Target, a DUF488 domain-containing protein: MGIRIVRLGSERSPDEGPRIGTVRRPPRGVPRTEFARQNWYDLWYPNLAPSVETMKLGQQAGDAAKWQIFAKRFLAEMRQPDAARTIALLATLSHHANFSLGCYCQDESRCHRSILRTLLKDCQASILS

Starting design, a 63-residue minibinder: QINSFSMNPAVFILEILLRAAAWELRQSGRDGKRADQLEDMADELQEDAMDEAFARYYYGEDQ

The two are predicted to dock like this:
């Protein structure tokens, strides 16, 4: 049992479980009734997405220095009590259920889902991929 | 506005638990009706939150 960190819109793994969209905006041009069928997400949780201000930095992060600024800001946002407690609860749940979370970006290494992966791992989550 | 919308964390935890339980029931090959009931409950919780968020989004879309 465990968590998969995925790109939203990608094909589902056979035992993936419910897919969490850690994003603020819905997929462009898609009716809400199609989000699950088109593999975007099954449930929406924007509280684990970067703030608008931090997202702008991530959109402009073309180099390592700008990425580090984005990552530092996002980590500070994830240290807020509700976010940190949610991450800890998801890490515990990963030992008892399969689920996934992700965002739209193609490259995980330049996306907040890479930081969520590290935070979950630090909380002893079972991470499958 | 959707950009500043924040979910209730307790509602989210309830949603993920309902969907995870439904998944487990289906994997057993039994209680498909119970699994459908759990998914329906989770869908209702999510629809209420998304209706609020997306109403705010469309109000502010032209700004």
């Amino acid at each position: 049992m465990g968590i998969r960190i995925v790109r939203l819109g990608s094909e589902r793994s056979p035992d993936e479980g419910p897919r969490i969209g850690t994003v603020r905006r819905p997929p462009r041009g898609v009716p809400r009734t199609e989000f699950a069928r088109q593999n975007w997400y099954d449930l929406w949780y924007p509280n684990l997405a970067p703030s608008v201000e931090t997202m702008k930095l991530g959109q402009q992060a073309g180099d390592a220095a700008k990425w580090q600024i984005f990552a530092k800001r996002f980590l500070a946002e994830m240290r807020q009590p509700d976010a940190a407690r949610t991450i800890a609860l998801l890490a515990t749940l990963s030992h008892h259920a399969n689920f996934s979370l992700g965002c739209y970006c193609q490259d995980e290494s330049r996306c907040h889902r890479s930081i969520l992966r590290t935070l979950l791992k630090d909380c002893q989550a079972s991470i499958l991929s | 506005q959707i950009n500043s919308f924040s979910m209730n964390p307790a509602v989210f935890i309830l949603e993920i638990l309902l969907r995870a339980a439904a998944w487990e029931l289906r994997q057993s090959g039994r209680d498909g009706k119970r699994a459908d009931q759990l998914e329906d409950m989770a869908d209702e919780l999510q629809e209420d939150a998304m209706d609020e968020a997306f109403a705010r989004y469309y109000y502010g879309e032209d700004q």

The site combined the target's strand residues I20 and L43 to Y45, helix residues including R32, F35, T86, L89, L90 and L93, and loops around P18, R24 and N47. The binder met it with an N-terminal loop and two helices. All structures and effects on binding were computed, not measured.

## Trial 1

The binder edits F12->Y, I13->G and F54->Y were together predicted to diminish binding sharply. No reliable bound arrangement emerged. In helix 1, F12 had rested against target I20, L43, Y45, T86 and L90, and I13 against L89; in helix 2, F54 had met target P26, R32, F35 and W44. Added hydroxyls in largely nonpolar surroundings and a helix-weakening glycine were all plausible liabilities.

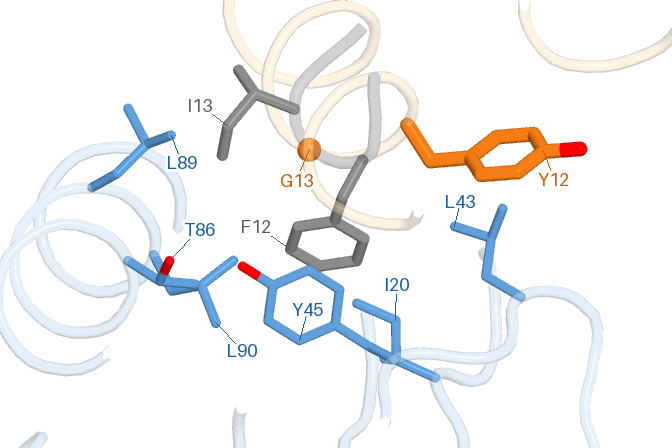
F12->Y and I13->G by target I20, L43, Y45 and L89, with old side chains gray, new ones orange and target residues blue. Each close-up shows one of several predicted models, with close polar atoms joined by dashes; some don't hold up in repeat predictions, and the text doesn't count them.

## Trial 2

F5->M, in the binder's loop, was predicted to be deleterious. Methionine still touched target W44 but lost the backbone hydrogen bond to R24. Binder N3 also lost its hydrogen bonds to target R24 and R25, as did binder S6 to N47. The rigid ring may have helped position the whole loop.

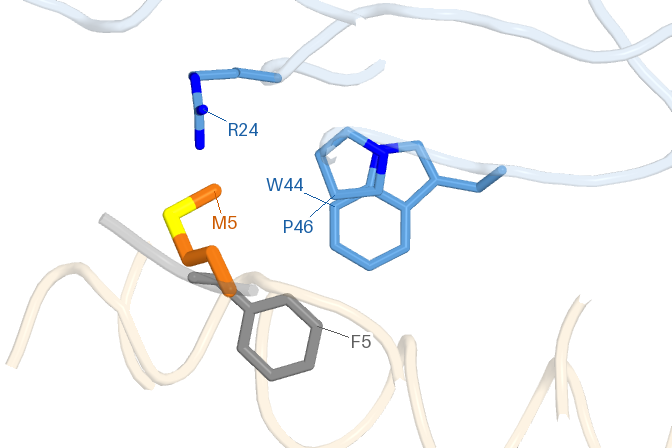
F5->M beside target R24, W44 and P46.

## Trial 3

A large drop in binding was predicted for L17->E in helix 1. Leucine had leaned on target L93, which glutamate only grazed, and binder I16 slipped off target P18 and L43. A carboxylate probably suited this greasy patch poorly.

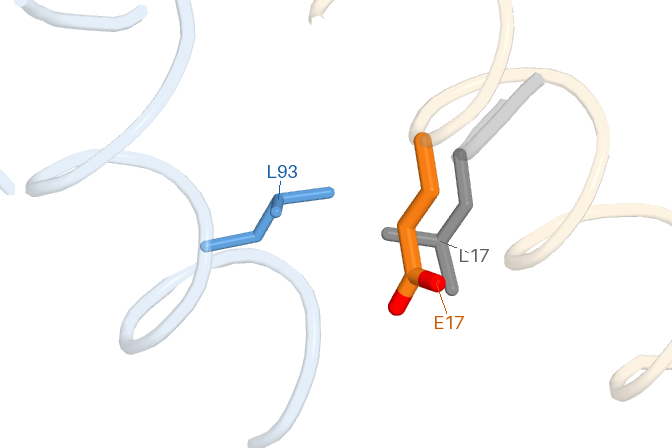
L17->E beside target L93.

## Trial 4

P9->T was predicted to be strongly deleterious, and the binder's placement became uncertain. Proline had lain against target D82 near the start of helix 1. That contact alone hardly explained the effect; proline's constrained backbone may have set the turn from loop into helix.

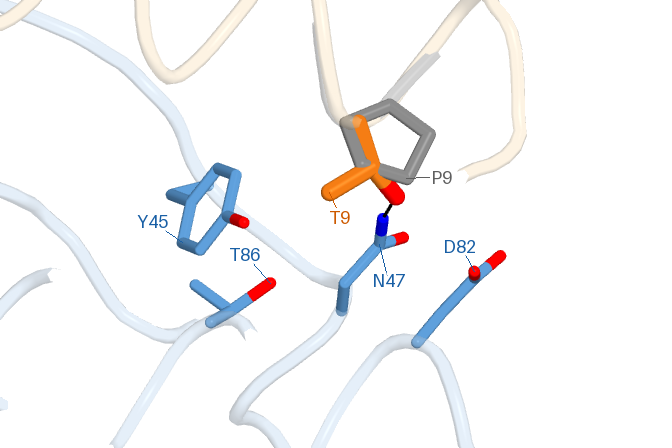
P9->T near target Y45, N47, D82 and T86.

## Trial 5

Combining F5->L, F12->W and L17->K was predicted to diminish binding greatly. With no dependable complex, the new contacts were unknown. The edits removed a ring from beside target W44, enlarged the ring between target I20, L43 and Y45, and put a charge where leucine had met target L93. Crowding or charge could have been responsible.

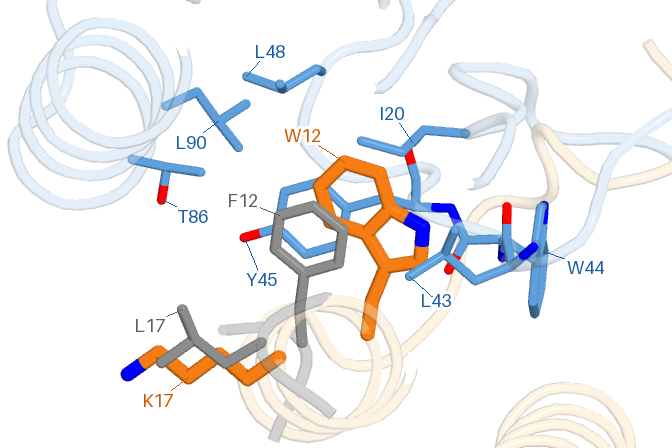
F12->W and L17->K, overlaid on the incumbent's pose, with target I20, L43, Y45 and L90.

## Trial 6

F12->Y, D51->N and F54->H were jointly predicted to be highly deleterious. The variant could not be placed with confidence. Asparagine lacked the charge behind D51's salt bridge with target R32, and histidine offered a smaller, more polar ring where F54 had met target F35 and W44. Tyrosine at binder position 12 again came with other edits, leaving its own effect unresolved.

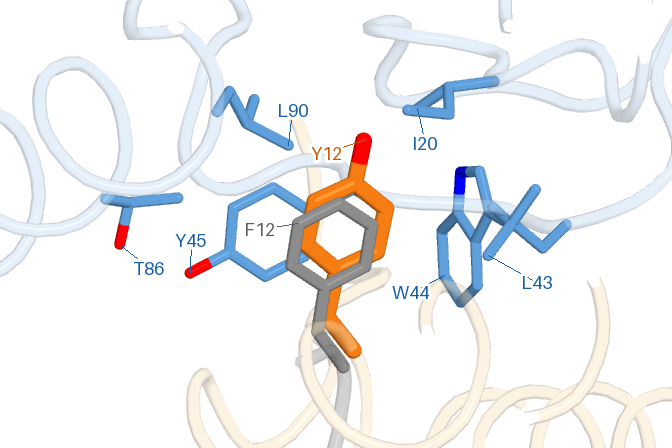
F12->Y, overlaid on the incumbent's pose, among target I20, L43, Y45, T86 and L90.

## Trial 7

Predicted binding fell steeply with E15->P, and no convincing complex remained. The binder's glutamate had lain against target L43. Proline cannot donate a backbone hydrogen bond, so it likely distorted helix 1 between the contacts made by binder F12 and I16.

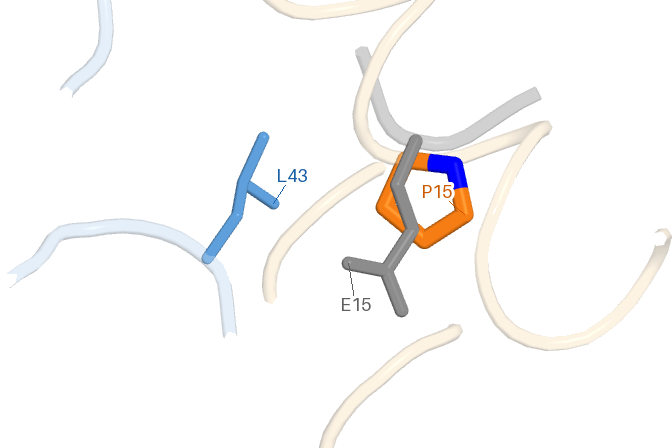
E15->P beside target L43.

## Trial 8

Together, F12->K, E24->S and Q46->R were predicted to diminish binding severely, with no trustworthy placement. Lysine brought charge to the position facing target I20, L43 and L90. Binder Q46, in helix 2, had hydrogen-bonded to the backbone of target D42 and W44, a geometry that the longer arginine might not reproduce. Binder E24 had only brushed target M1 and H96, making it a less likely cause.

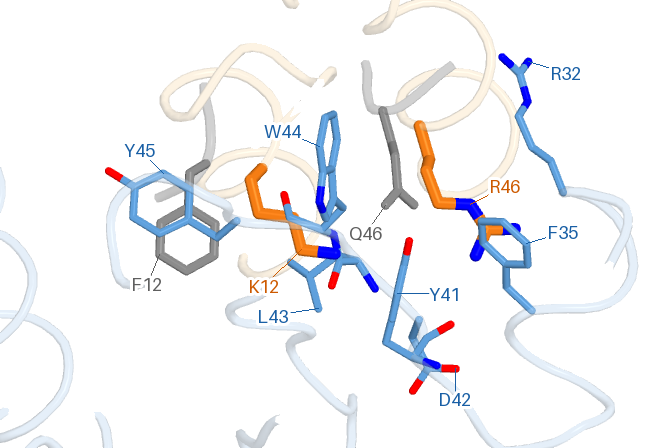
F12->K and Q46->R, overlaid on the incumbent's pose, with target R32, D42, L43, W44 and Y45.

## Trial 9

N3->D, E15->I and D51->R were predicted to be deleterious as a set. Binder D3 kept the backbone bond to target R24 and the contact with V52 but lost the hydrogen bond to R25. Binder I15 still met target L43, while R51 gave up the salt bridge and scarcely reached target R32, possibly through charge repulsion. Elsewhere, new contacts with target M1, P46 and H96 apparently did not offset binder I16 leaving P18 and I20 and binder S6 releasing N47.

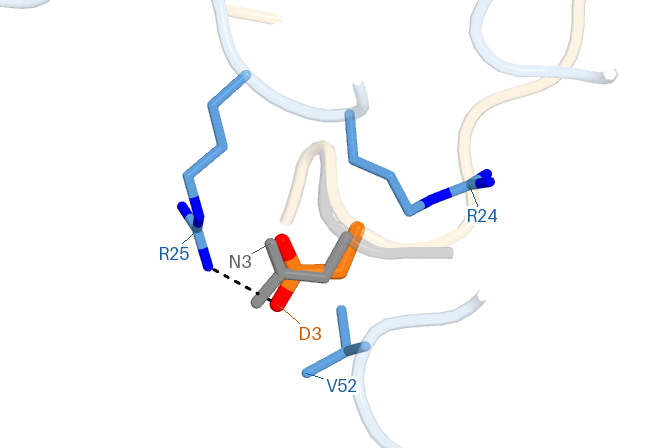
N3->D beside target R24, R25 and V52.

## Trial 10

I16->L, in helix 1, was predicted to boost binding and was carried forward. Leucine kept target P18, I20 and L43 while trading L93 for F99. Binder I13 picked up target L93 and binder A20 reached P18, although binder Q46 came off L43. Branching farther from the backbone, leucine may have fitted this hollow better, and it also favors helices.

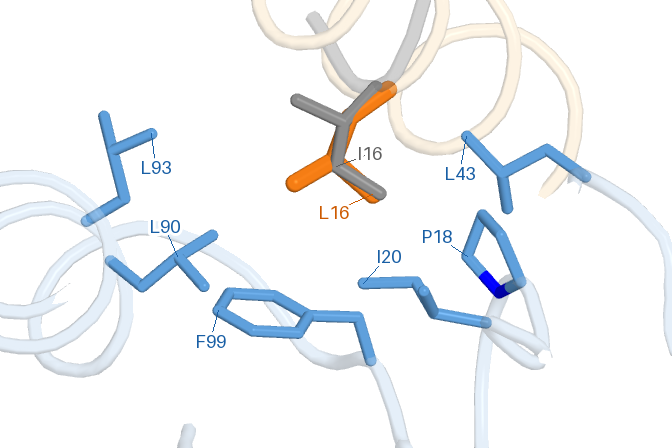
I16->L among target P18, I20, L43, L93 and F99.

## Trial 11

The loop edit M7->I was predicted to be neutral, so the incumbent stayed. Both side chains lay against target W44, Y45 and P46, and both backbones hydrogen-bonded to N47. Either nonpolar shape appeared to serve.

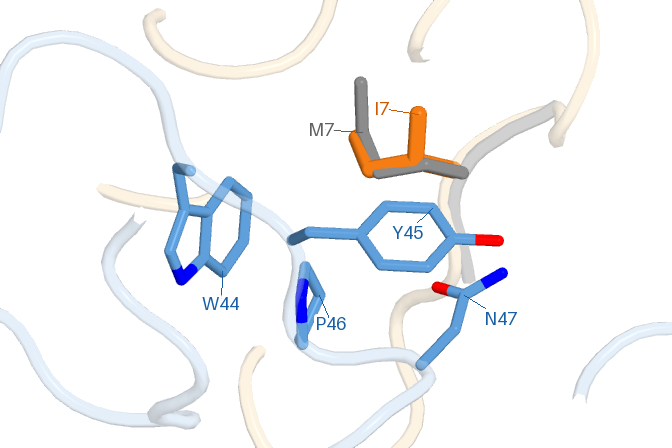
M7->I along target W44, Y45, P46 and N47.

## Trial 12

For F12->P, L16->W and Y58->N, the prediction was a major loss of binding, without a credible bound structure. Proline removed the ring beside target Y45 and could have bent helix 1. Tryptophan may have overfilled the space between target P18, I20 and F99, and asparagine was probably too short to repeat binder Y58's hydrogen bond to the backbone of target V30. Their separate effects were unknown.

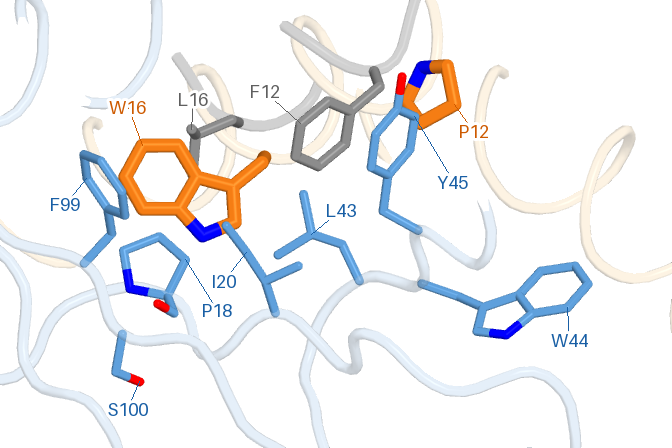
L16->W and F12->P, overlaid on the incumbent's pose, with target P18, I20, L43, Y45 and F99.

## Trial 13

A49->Y, in helix 2, was predicted to be beneficial and gave a new incumbent. Alanine had made no consistent contact, whereas tyrosine reached target W44, plausibly covering more of its broad aromatic surface. Binder Q27 also gained a hydrogen bond to the backbone of target P14, while binder I13 left L93.

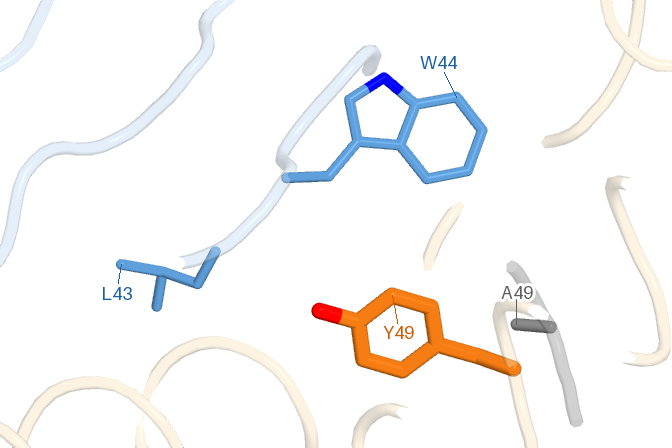
A49->Y beside target L43 and W44.

## Trial 14

Made on this incumbent, F5->M was again predicted to diminish binding. Methionine only skimmed target W44 and P46 and lost the backbone bond to R24. Binder I2 came off target W44, and the hydrogen bonds from binder N3 to R25 and Q27 to P14 disappeared. The repeat supported the idea that a flexible methionine unsettled the loop.

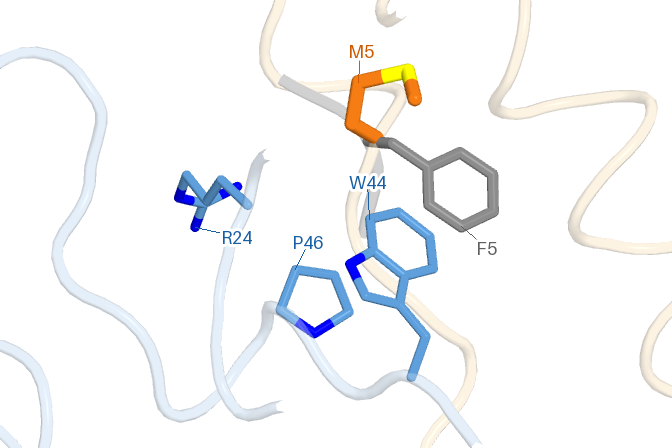
F5->M near target R24, W44 and P46.

## Trial 15

F12->A, L16->I and Y49->G were collectively predicted to be very deleterious, leaving the binding mode undetermined. The set undid the leucine that had reached target F99 and stripped the tyrosine from target W44. Alanine probably also left a void between target I20, L43, Y45 and L90.

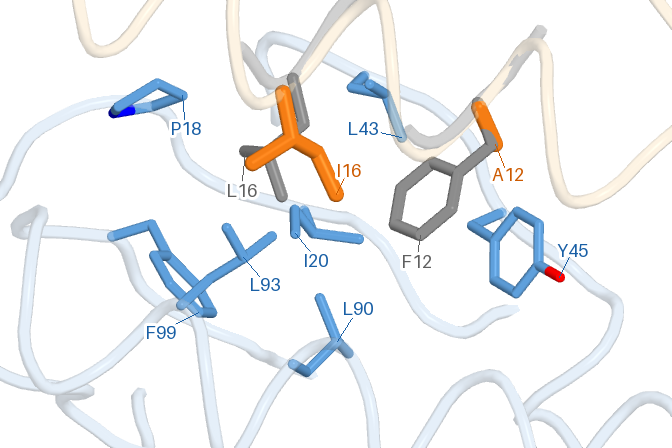
L16->I and F12->A among target P18, I20, L43, Y45 and F99.

## Trial 16

A steep decline in binding was predicted for F5->L, A20->E and E24->P. Binder L5 retained target R24 and W44, and binder E20 kept P18 while adding A97 and a hydrogen bond to the N98 backbone. Binder P24 lost glutamate's faint contacts, and elsewhere binder I2, M7 and Q27 released target W44, P46 and P14, respectively. These shifts did not readily explain so large an effect; proline may have disrupted helix 1.

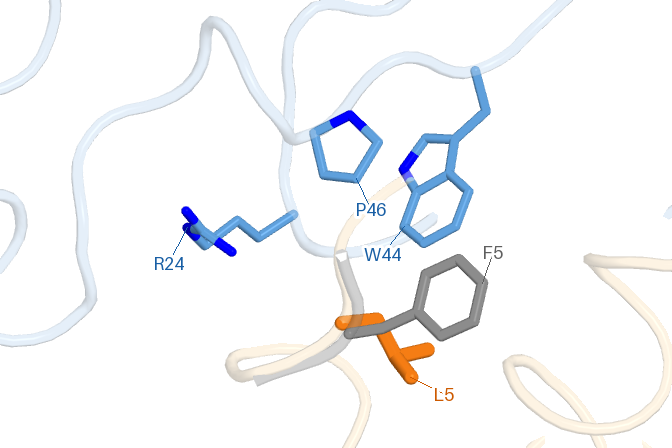
F5->L beside target R24, W44 and P46.

## Trial 17

M7->I, F12->V and W23->H were predicted to diminish binding in combination. Binder I7 exchanged target Y45 for W44, and binder H23 kept D15 and G17 but lost N98. Valine retained only target Y45 from F12's pocket, and neighboring binder I13 left L89. Since M7->I had appeared neutral alone, the underfilled pocket was a likely cause, though histidine could have contributed.

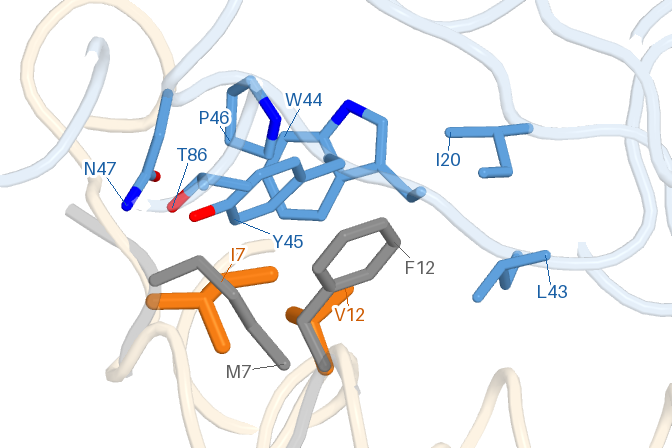
M7->I and F12->V with target I20, L43, W44, Y45 and P46.

## Trial 18

S6->Q, M7->I and W23->F were together predicted to boost binding, and all were kept. Binder S6 had by then only grazed target N47; the longer glutamine lay against it and formed a hydrogen bond. Binder I7 added target W44 to the contacts with Y45, P46 and N47, while binder F23 kept D15 and G17 but lost N98. Pairing the glutamine and asparagine amides offered a plausible explanation, but S6->Q was never tested alone.

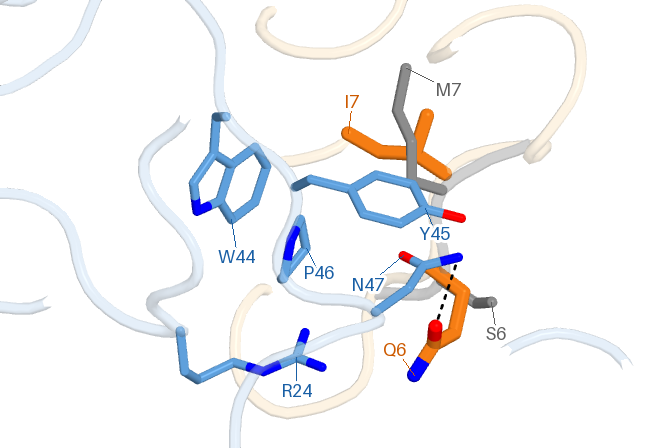
M7->I and S6->Q along target W44, Y45, P46 and N47.

## The final design

The best design came from trial 18 and carried S6->Q, M7->I, I16->L, W23->F and A49->Y. It was predicted to bind far better than the start, with a confidently modelled interface.

Final sequence: QINSFQINPAVFILELLLRAAAFELRQSGRDGKRADQLEDMADELQEDYMDEAFARYYYGEDQ

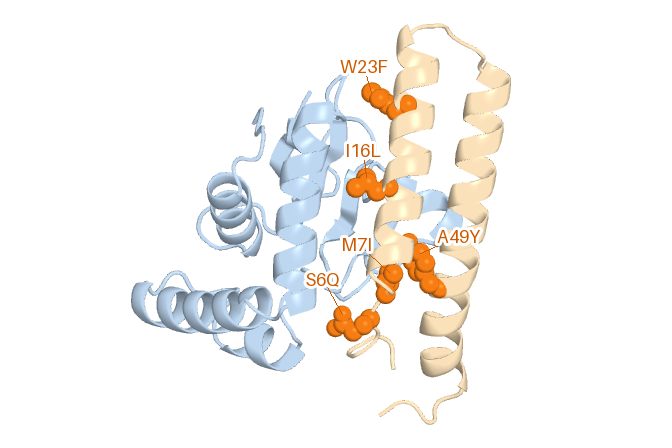
The final complex, with the target pale blue, the binder pale orange and side chains changed from the start as orange spheres.

## What this target wants

The predictions favored a nonpolar face on binder helix 1: phenylalanine at 12 for target I20, L43, Y45, T86 and L90, leucine at 16 reaching F99, and leucine at 17 against L93. Every variant that replaced F12 fared worse, although each carried other edits.

Around target W44, they favored the binder's aromatic F5 and Y49, accompanied by M50 and either methionine or isoleucine at 7. Polar contacts bordered this core: the binder loop's backbone bonded to target R24 and N47, and the side chains of binder N3, Q6 and D51 paired with R25, N47 and R32, respectively. Binder Q46 bonded to the D42 backbone. These polar roles were not tested singly.

The predictions argued against methionine at binder position 5, glutamate at 17, exchanging P9 for threonine and introducing proline into the middle of helix 1. Less certainly, they discouraged resizing F12, making it polar, or placing a positive charge opposite target R32.